Designing a minibinder against a PTS EIIA type-2 domain

The target is a PTS EIIA type-2 domain-containing protein from Carnobacteriaceae.

Target sequence: MFSEELIYLNESYHSQNDLFNRISKDLFEKGYVHDSYQEALKQREIKYPTGLQTEVCGIAIPHTEAMHIKKQAIAVVKLDETILFKEMVGDADVSIKLLFFLLVKEKESQVQVLSNLMSLFSNNQFINDLLQSESKIQILETINNEIKE

Starting binder: VRRRRRRRRRRRLLRGYKIVFKEFGIDPEDDEEEIERIVSLIRSEENSMLAELFAELEEMADNEEVDEEYAKEPFRRFLRRLRRRQ

All structures and outcomes here are computed predictions, not experimental measurements.

The first candidate is Glu45Arg/Met49Pro. The binder's Glu45, in a loop, hydrogen-bonds to the target's Gln112 and Ser115, while Met49, in the binder's third helix, only grazes the target's Met118, Ser119 and Ser122. Under these substitutions, predicted affinity moves upward, and the pair becomes the running best. Arg45 lies against Ser115 and hydrogen-bonds to Asn116, and Pro49 rests on Met118 and Ser119. A closer fit along this target helix may explain the gain, though neither substitution can be credited alone.

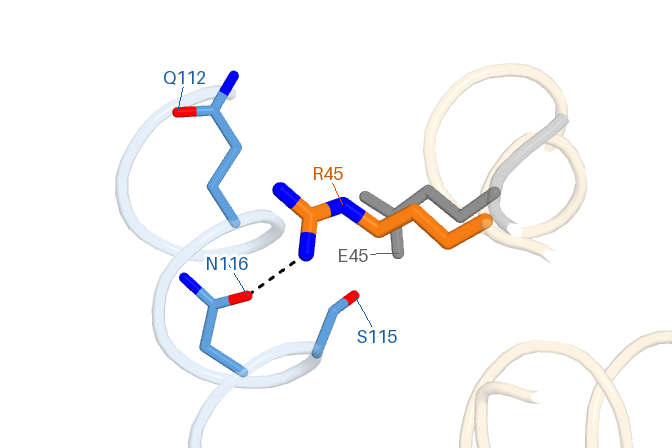
Glu45Arg near the target's Gln112, Ser115 and Asn116, with the old side chain gray, the new one orange and target residues blue. Dashes in these pictures mark polar contacts in a single prediction; the text counts only contacts that most of the models share.

Ile42Tyr changes a residue in the binder's second helix that touches the target's Val111. Judged against the running best, it confers greatly diminished predicted binding. The binder no longer has a reliable placement on the target. A large aromatic ring may not fit where the compact isoleucine sits.

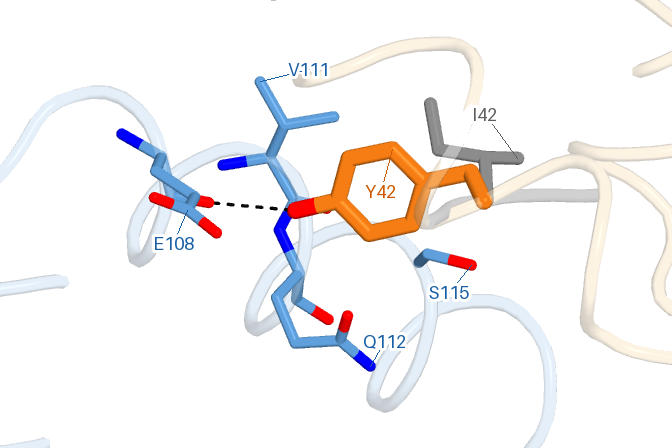
Ile42Tyr with the target's Glu108, Val111, Gln112 and Ser115.

Pro49Tyr replaces the proline resting on the target's Met118 and Ser119. Adding it should make binding much weaker. Again the complex cannot be modelled with confidence. Proline suits the beginning of a helix and takes little room, whereas tyrosine's rigid bulk may be harder to accommodate than either proline or the original, flexible methionine.

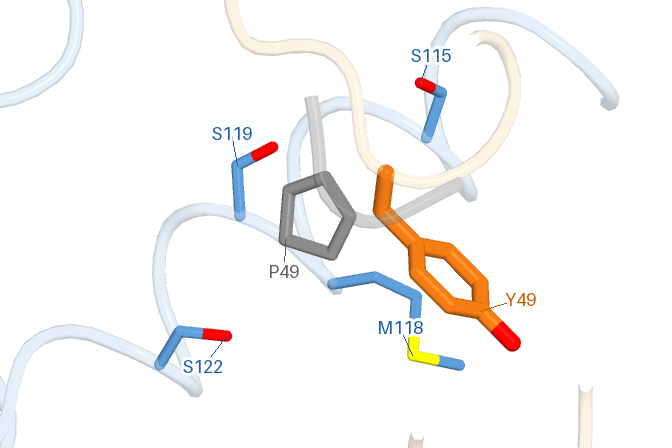
Pro49Tyr with the target's Ser115, Met118, Ser119 and Ser122.

Phe24Val alters the binder's first helix, where Phe24 nestles among the target's Ile61, Met88, Leu114 and Met118 and makes a backbone hydrogen bond to Gln110. Carrying it, the binder is expected to attach far less firmly. Val24 keeps only Leu114 from that group, and its backbone bonds to His63 instead. Valine is probably too short to fill this hydrophobic pocket.

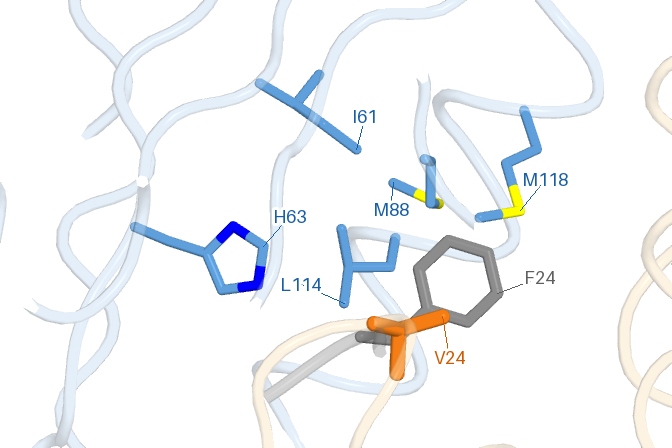
Phe24Val with the target's Ile61, His63, Met88, Leu114 and Met118.

Ile26Met/Pro49Ser changes a binder loop residue touching the target's Val111 and Leu114, along with the proline against Met118 and Ser119. The prediction flags this pair as probably far looser than the running best. No dependable binding arrangement emerges. Both substitutions add flexibility at nonpolar contacts, which could be costly, but their effects cannot be separated.

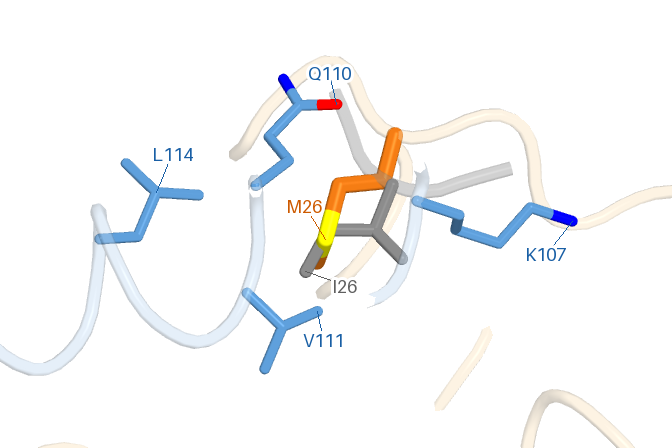
Ile26Met with the target's Lys107, Gln110, Val111 and Leu114.

Arg83Ala shortens a residue in the binder's fourth helix that touches the target's Gln53 and forms a salt bridge with Glu87. This variant is predicted to be a stronger binder than the running best, and takes its place. Ala83 keeps the Gln53 contact and gives up the salt bridge, so the contacts do not explain the gain. Exposed salt bridges often contribute little, and a small side chain may sit more easily here.

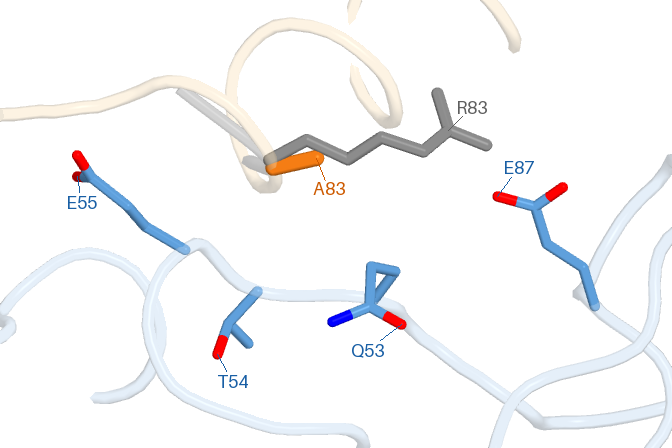
Arg83Ala with the target's Gln53, Thr54, Glu55 and Glu87.

Arg45Tyr revisits the binder loop, where the arginine now hydrogen-bonds to the target's Gln112 and Asn116 and touches Ser115. Under this substitution, computed affinity rises, and Tyr45 joins the running best. The ring lies across Val111, Gln112 and Ser115. Covering this stretch of helix, including the nonpolar valine, seems to be worth more than the arginine's hydrogen bonds.

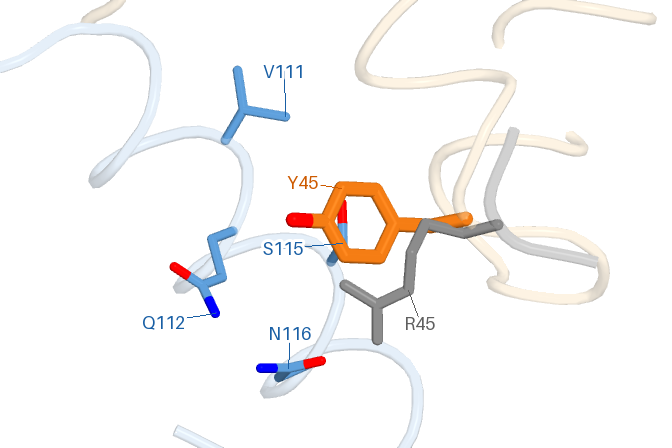
Arg45Tyr with the target's Val111, Gln112, Ser115 and Asn116.

Tyr45Asp swaps that ring, with its contacts to Val111, Gln112 and Ser115, for a short acid. Against the running best, it confers much poorer modelled binding. Asp45 makes no lasting contact with the target, and elsewhere the binder's Phe24 loses Ile61. Glutamate, arginine and tyrosine all reach the target helix from here, and aspartate is probably too short.

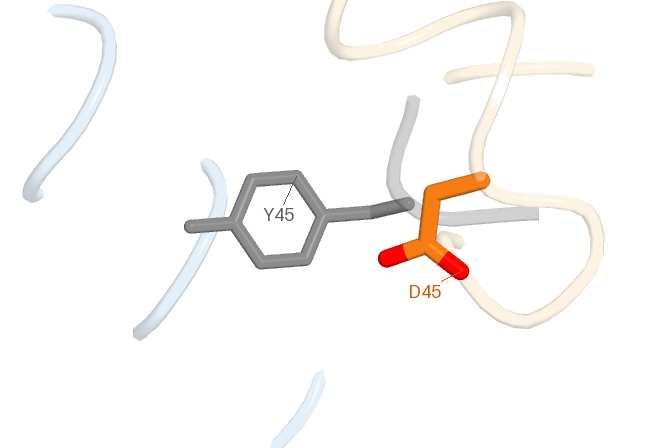
Tyr45Asp, with the old binder overlaid on the new pose and no target residue near enough to draw.

Phe75Tyr adds a hydroxyl to a ring in the binder's fourth helix that leans on the target's Met88 and Val89. The addition should make binding weaker. Tyr75 touches the same residues, so the contacts offer no clear explanation. One possibility is that the hydroxyl sheds water beside this nonpolar loop without finding a partner.

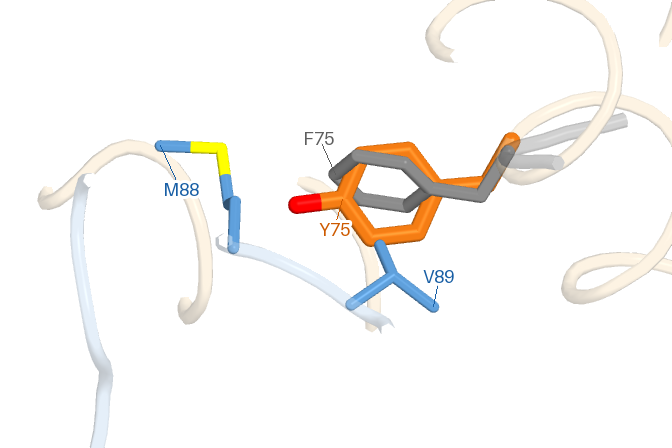
Phe75Tyr with the target's Met88 and Val89.

Leu41Ala trims a side chain in the binder's second helix that meets the target's Glu108 and Val111. With it, the binder is predicted to attach less firmly. Ala41 only brushes Val111, and the binder's Tyr45 loses its own contact with that valine. Leucine seems both to cover the target and to support the nearby ring.

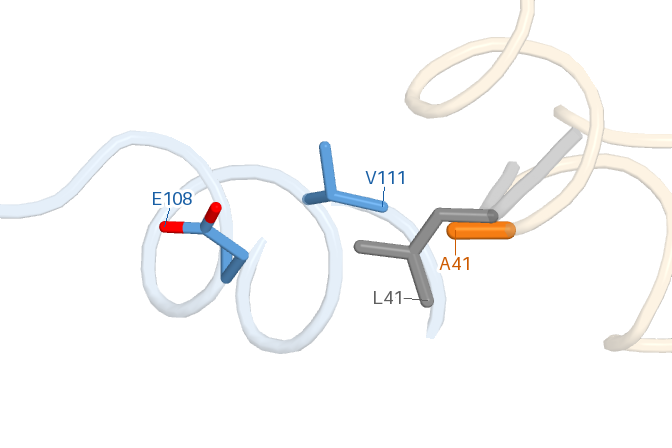
Leu41Ala with the target's Glu108 and Val111.

Leu50Val changes a residue in the binder's third helix that touches the target's Leu114. It is flagged as probably much looser than the running best. The prediction leaves the binder's position uncertain. Valine is shorter and less comfortable in a helix, so it may disturb both the contact and the local fold.

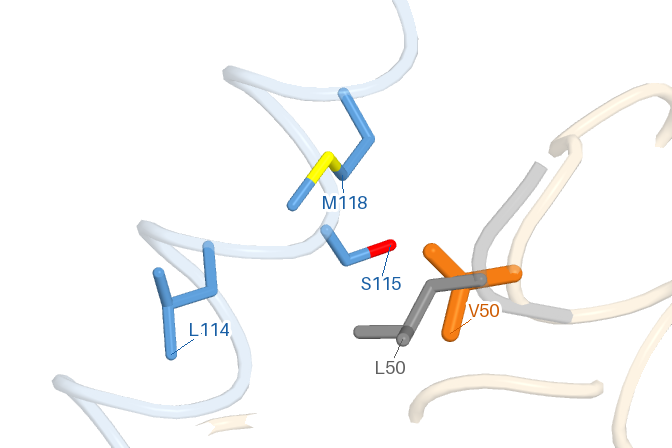
Leu50Val with the target's Leu114, Ser115 and Met118.

Arg84Lys sits in the binder's tail, where the arginine lies against the target's Glu55, forms a salt bridge with it and hydrogen-bonds to the backbone of Ser122. This variant is predicted to bind about as well as the running best, which keeps its arginine. Lys84 reproduces all these interactions, suggesting that either long, positive side chain will serve.

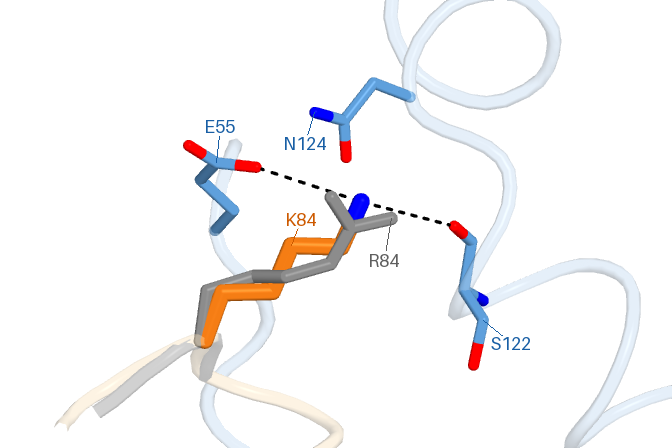
Arg84Lys with the target's Glu55, Ser122 and Asn124.

Leu41Val returns to the leucine against the target's Glu108 and Val111. Under this substitution, predicted affinity moves downward. Like alanine, valine makes only a glancing contact with Val111, and the binder's Tyr45 again slips off that residue, although Ile26 gains it. Being hydrophobic appears insufficient at position 41 without leucine's reach.

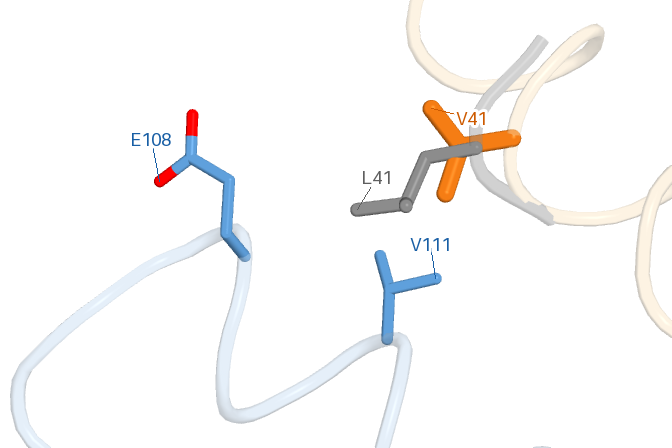
Leu41Val with the target's Glu108 and Val111.

Tyr45Arg/Arg85Gly replaces the ring on the target's Val111, Gln112 and Ser115, together with a tail arginine that pairs with the target's Glu87. Judged against the running best, the pair confers sharply diminished predicted binding. Arg45 touches Ser115 and hydrogen-bonds to Asn116, while Gly85 loses the salt bridge and merely skims Glu55, Ser122 and Asn124. The earlier preference for tyrosine at 45 probably accounts for some of the drop, and the glycine's share is unknown.

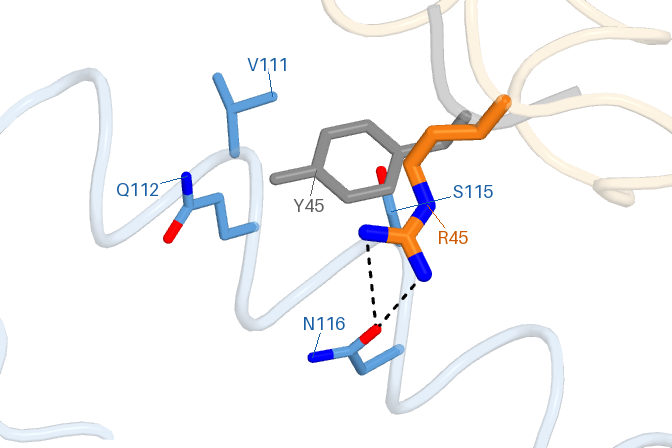
Tyr45Arg with the target's Val111, Gln112, Ser115 and Asn116.

Gly25Ile puts a side chain just after the binder's first helix, where the glycine backbone hydrogen-bonds to the target's His63. Adding it should weaken binding greatly. Ile25 keeps that bond, takes over Phe24's backbone bond to Gln110, and touches His63, Leu102, Val104, Gln110 and Leu114. The extra contacts do not account for the loss. Glycines at helix ends often adopt backbone angles that isoleucine tolerates poorly, so strain is a plausible cause.

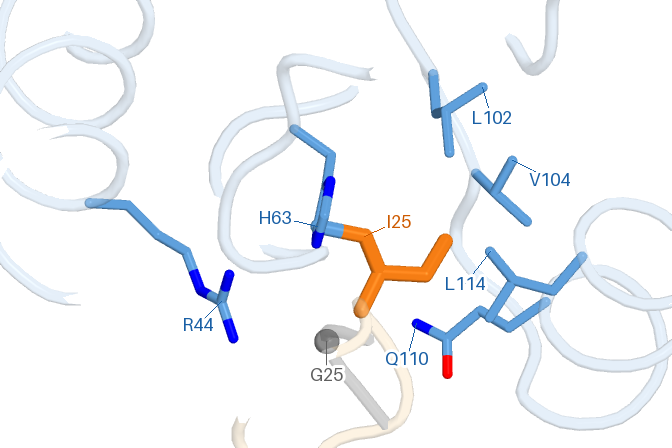
Gly25Ile with the target's Arg44, His63, Leu102, Val104, Gln110 and Leu114.

Glu34Arg reverses a charge in the binder's second helix that forms a salt bridge with the target's Lys107. Carrying it, the binder is expected to hold on much less firmly. Arg34 pairs with Glu108 instead, while the binder's Phe24 loses Ile61 and its bond to Gln110. The new pairing may shift the binder at the expense of the hydrophobic pocket.

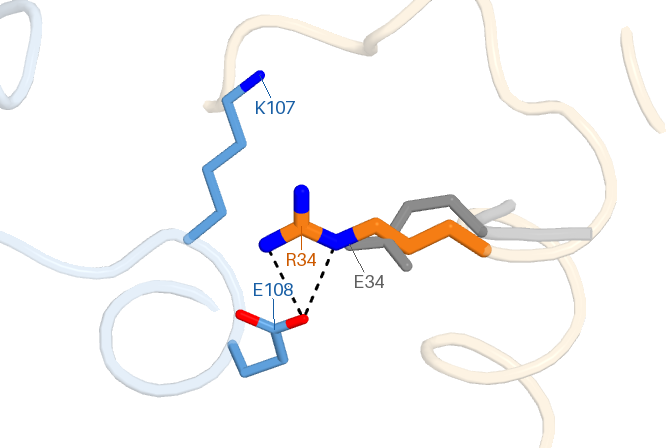
Glu34Arg with the target's Lys107 and Glu108.

Phe78Tyr modifies a ring in the binder's fourth helix that rests on the target's Met118. The prediction flags it as probably looser than the running best. Tyr78 keeps the contact and adds a hydrogen bond to the Met118 backbone. Its neighbors rearrange, however: the binder's Phe24 and Leu50 gain Met118 but lose Ile61 and Leu114, respectively. The new bond apparently does not repay that disturbance.

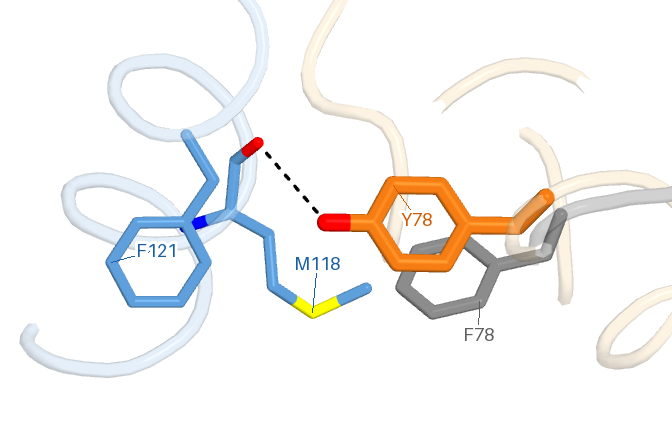
Phe78Tyr with the target's Met118 and Phe121.

Leu50Phe enlarges the binder residue against the target's Leu114. This variant is predicted to be a far weaker binder than the running best. Phe50 touches Leu114 and Ser115, but the binder's Tyr45 loses Val111, Pro49 loses Ser119 and Ile38 loses Lys107. The ring may nudge its neighbors out of place. Together with the valine result, this suggests a site closely matched to leucine.

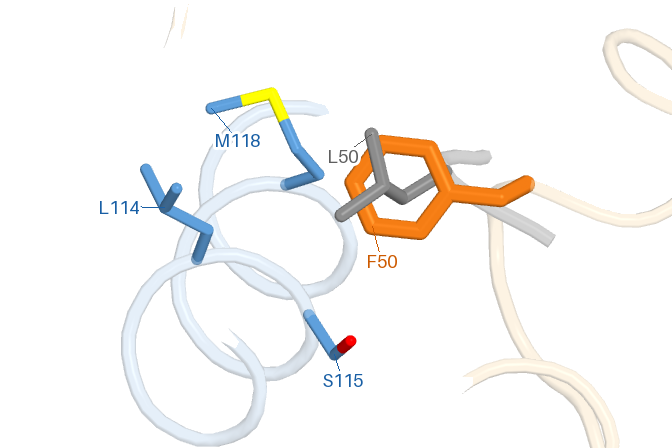
Leu50Phe with the target's Leu114, Ser115 and Met118.

Glu23Ile/Lys72Leu replaces two charged binder residues. Glu23, in the first helix, lies against the target's Met88 and Val89, while Lys72, in the fourth, has no consistent target contact. Under the pair, computed affinity falls steeply. Ile23 keeps both contacts and Leu72 reaches Val89, while the binder's Ile38 loses Lys107. These changes do not readily explain so large a drop, and neither substitution can be blamed alone.

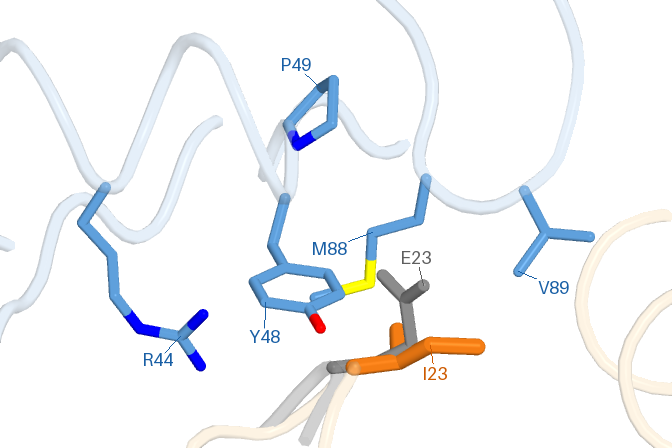
Glu23Ile with the target's Arg44, Tyr48, Pro49, Met88 and Val89.

The best design overall is the Arg45Tyr candidate, which differs from the start by Glu45Tyr/Met49Pro/Arg83Ala. It is predicted to bind far better than the starting binder, with a confidently modelled interface.

Final binder: VRRRRRRRRRRRLLRGYKIVFKEFGIDPEDDEEEIERIVSLIRSYENSPLAELFAELEEMADNEEVDEEYAKEPFRRFLRRLARRQ

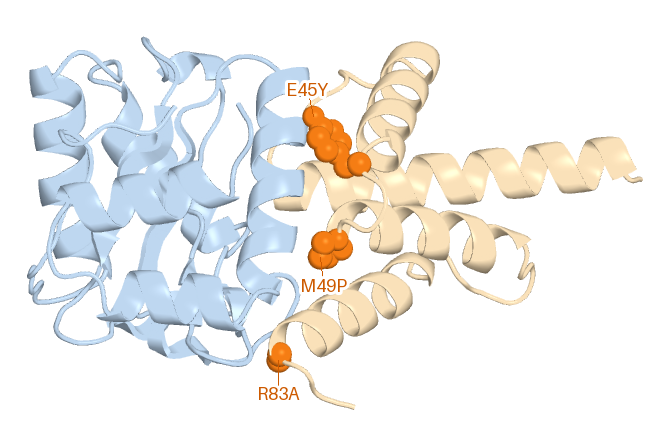
The whole final complex, with the target pale blue, the binder pale orange and the side chains that differ from the start shown as orange spheres.

The predictions favor a binder that fits closely against the target helix bearing Val111, Leu114 and Met118, and against the Met88 and Val89 loop. On the binder, that means a large hydrophobic ring at Phe24, leucines at 41 and 50, isoleucine at 42, and phenylalanine rather than tyrosine at 75 and 78. Tyrosine is the best residue tried at 45, and glycine is preferred at 25. Proline at 49 belongs in this set too, though its gain is never seen in isolation.

Around that core, the predictions favor an acid at binder position 34 facing the target's Lys107, a small residue at 83 beside Gln53, and arginine or lysine at 84 for Glu55. They disfavor shortening the central hydrophobic side chains, putting aromatic bulk at 42, 49 or 50, and reversing the charge at 34. An added contact or hydrogen bond is no guarantee of better predicted binding, especially when it displaces the packing already there.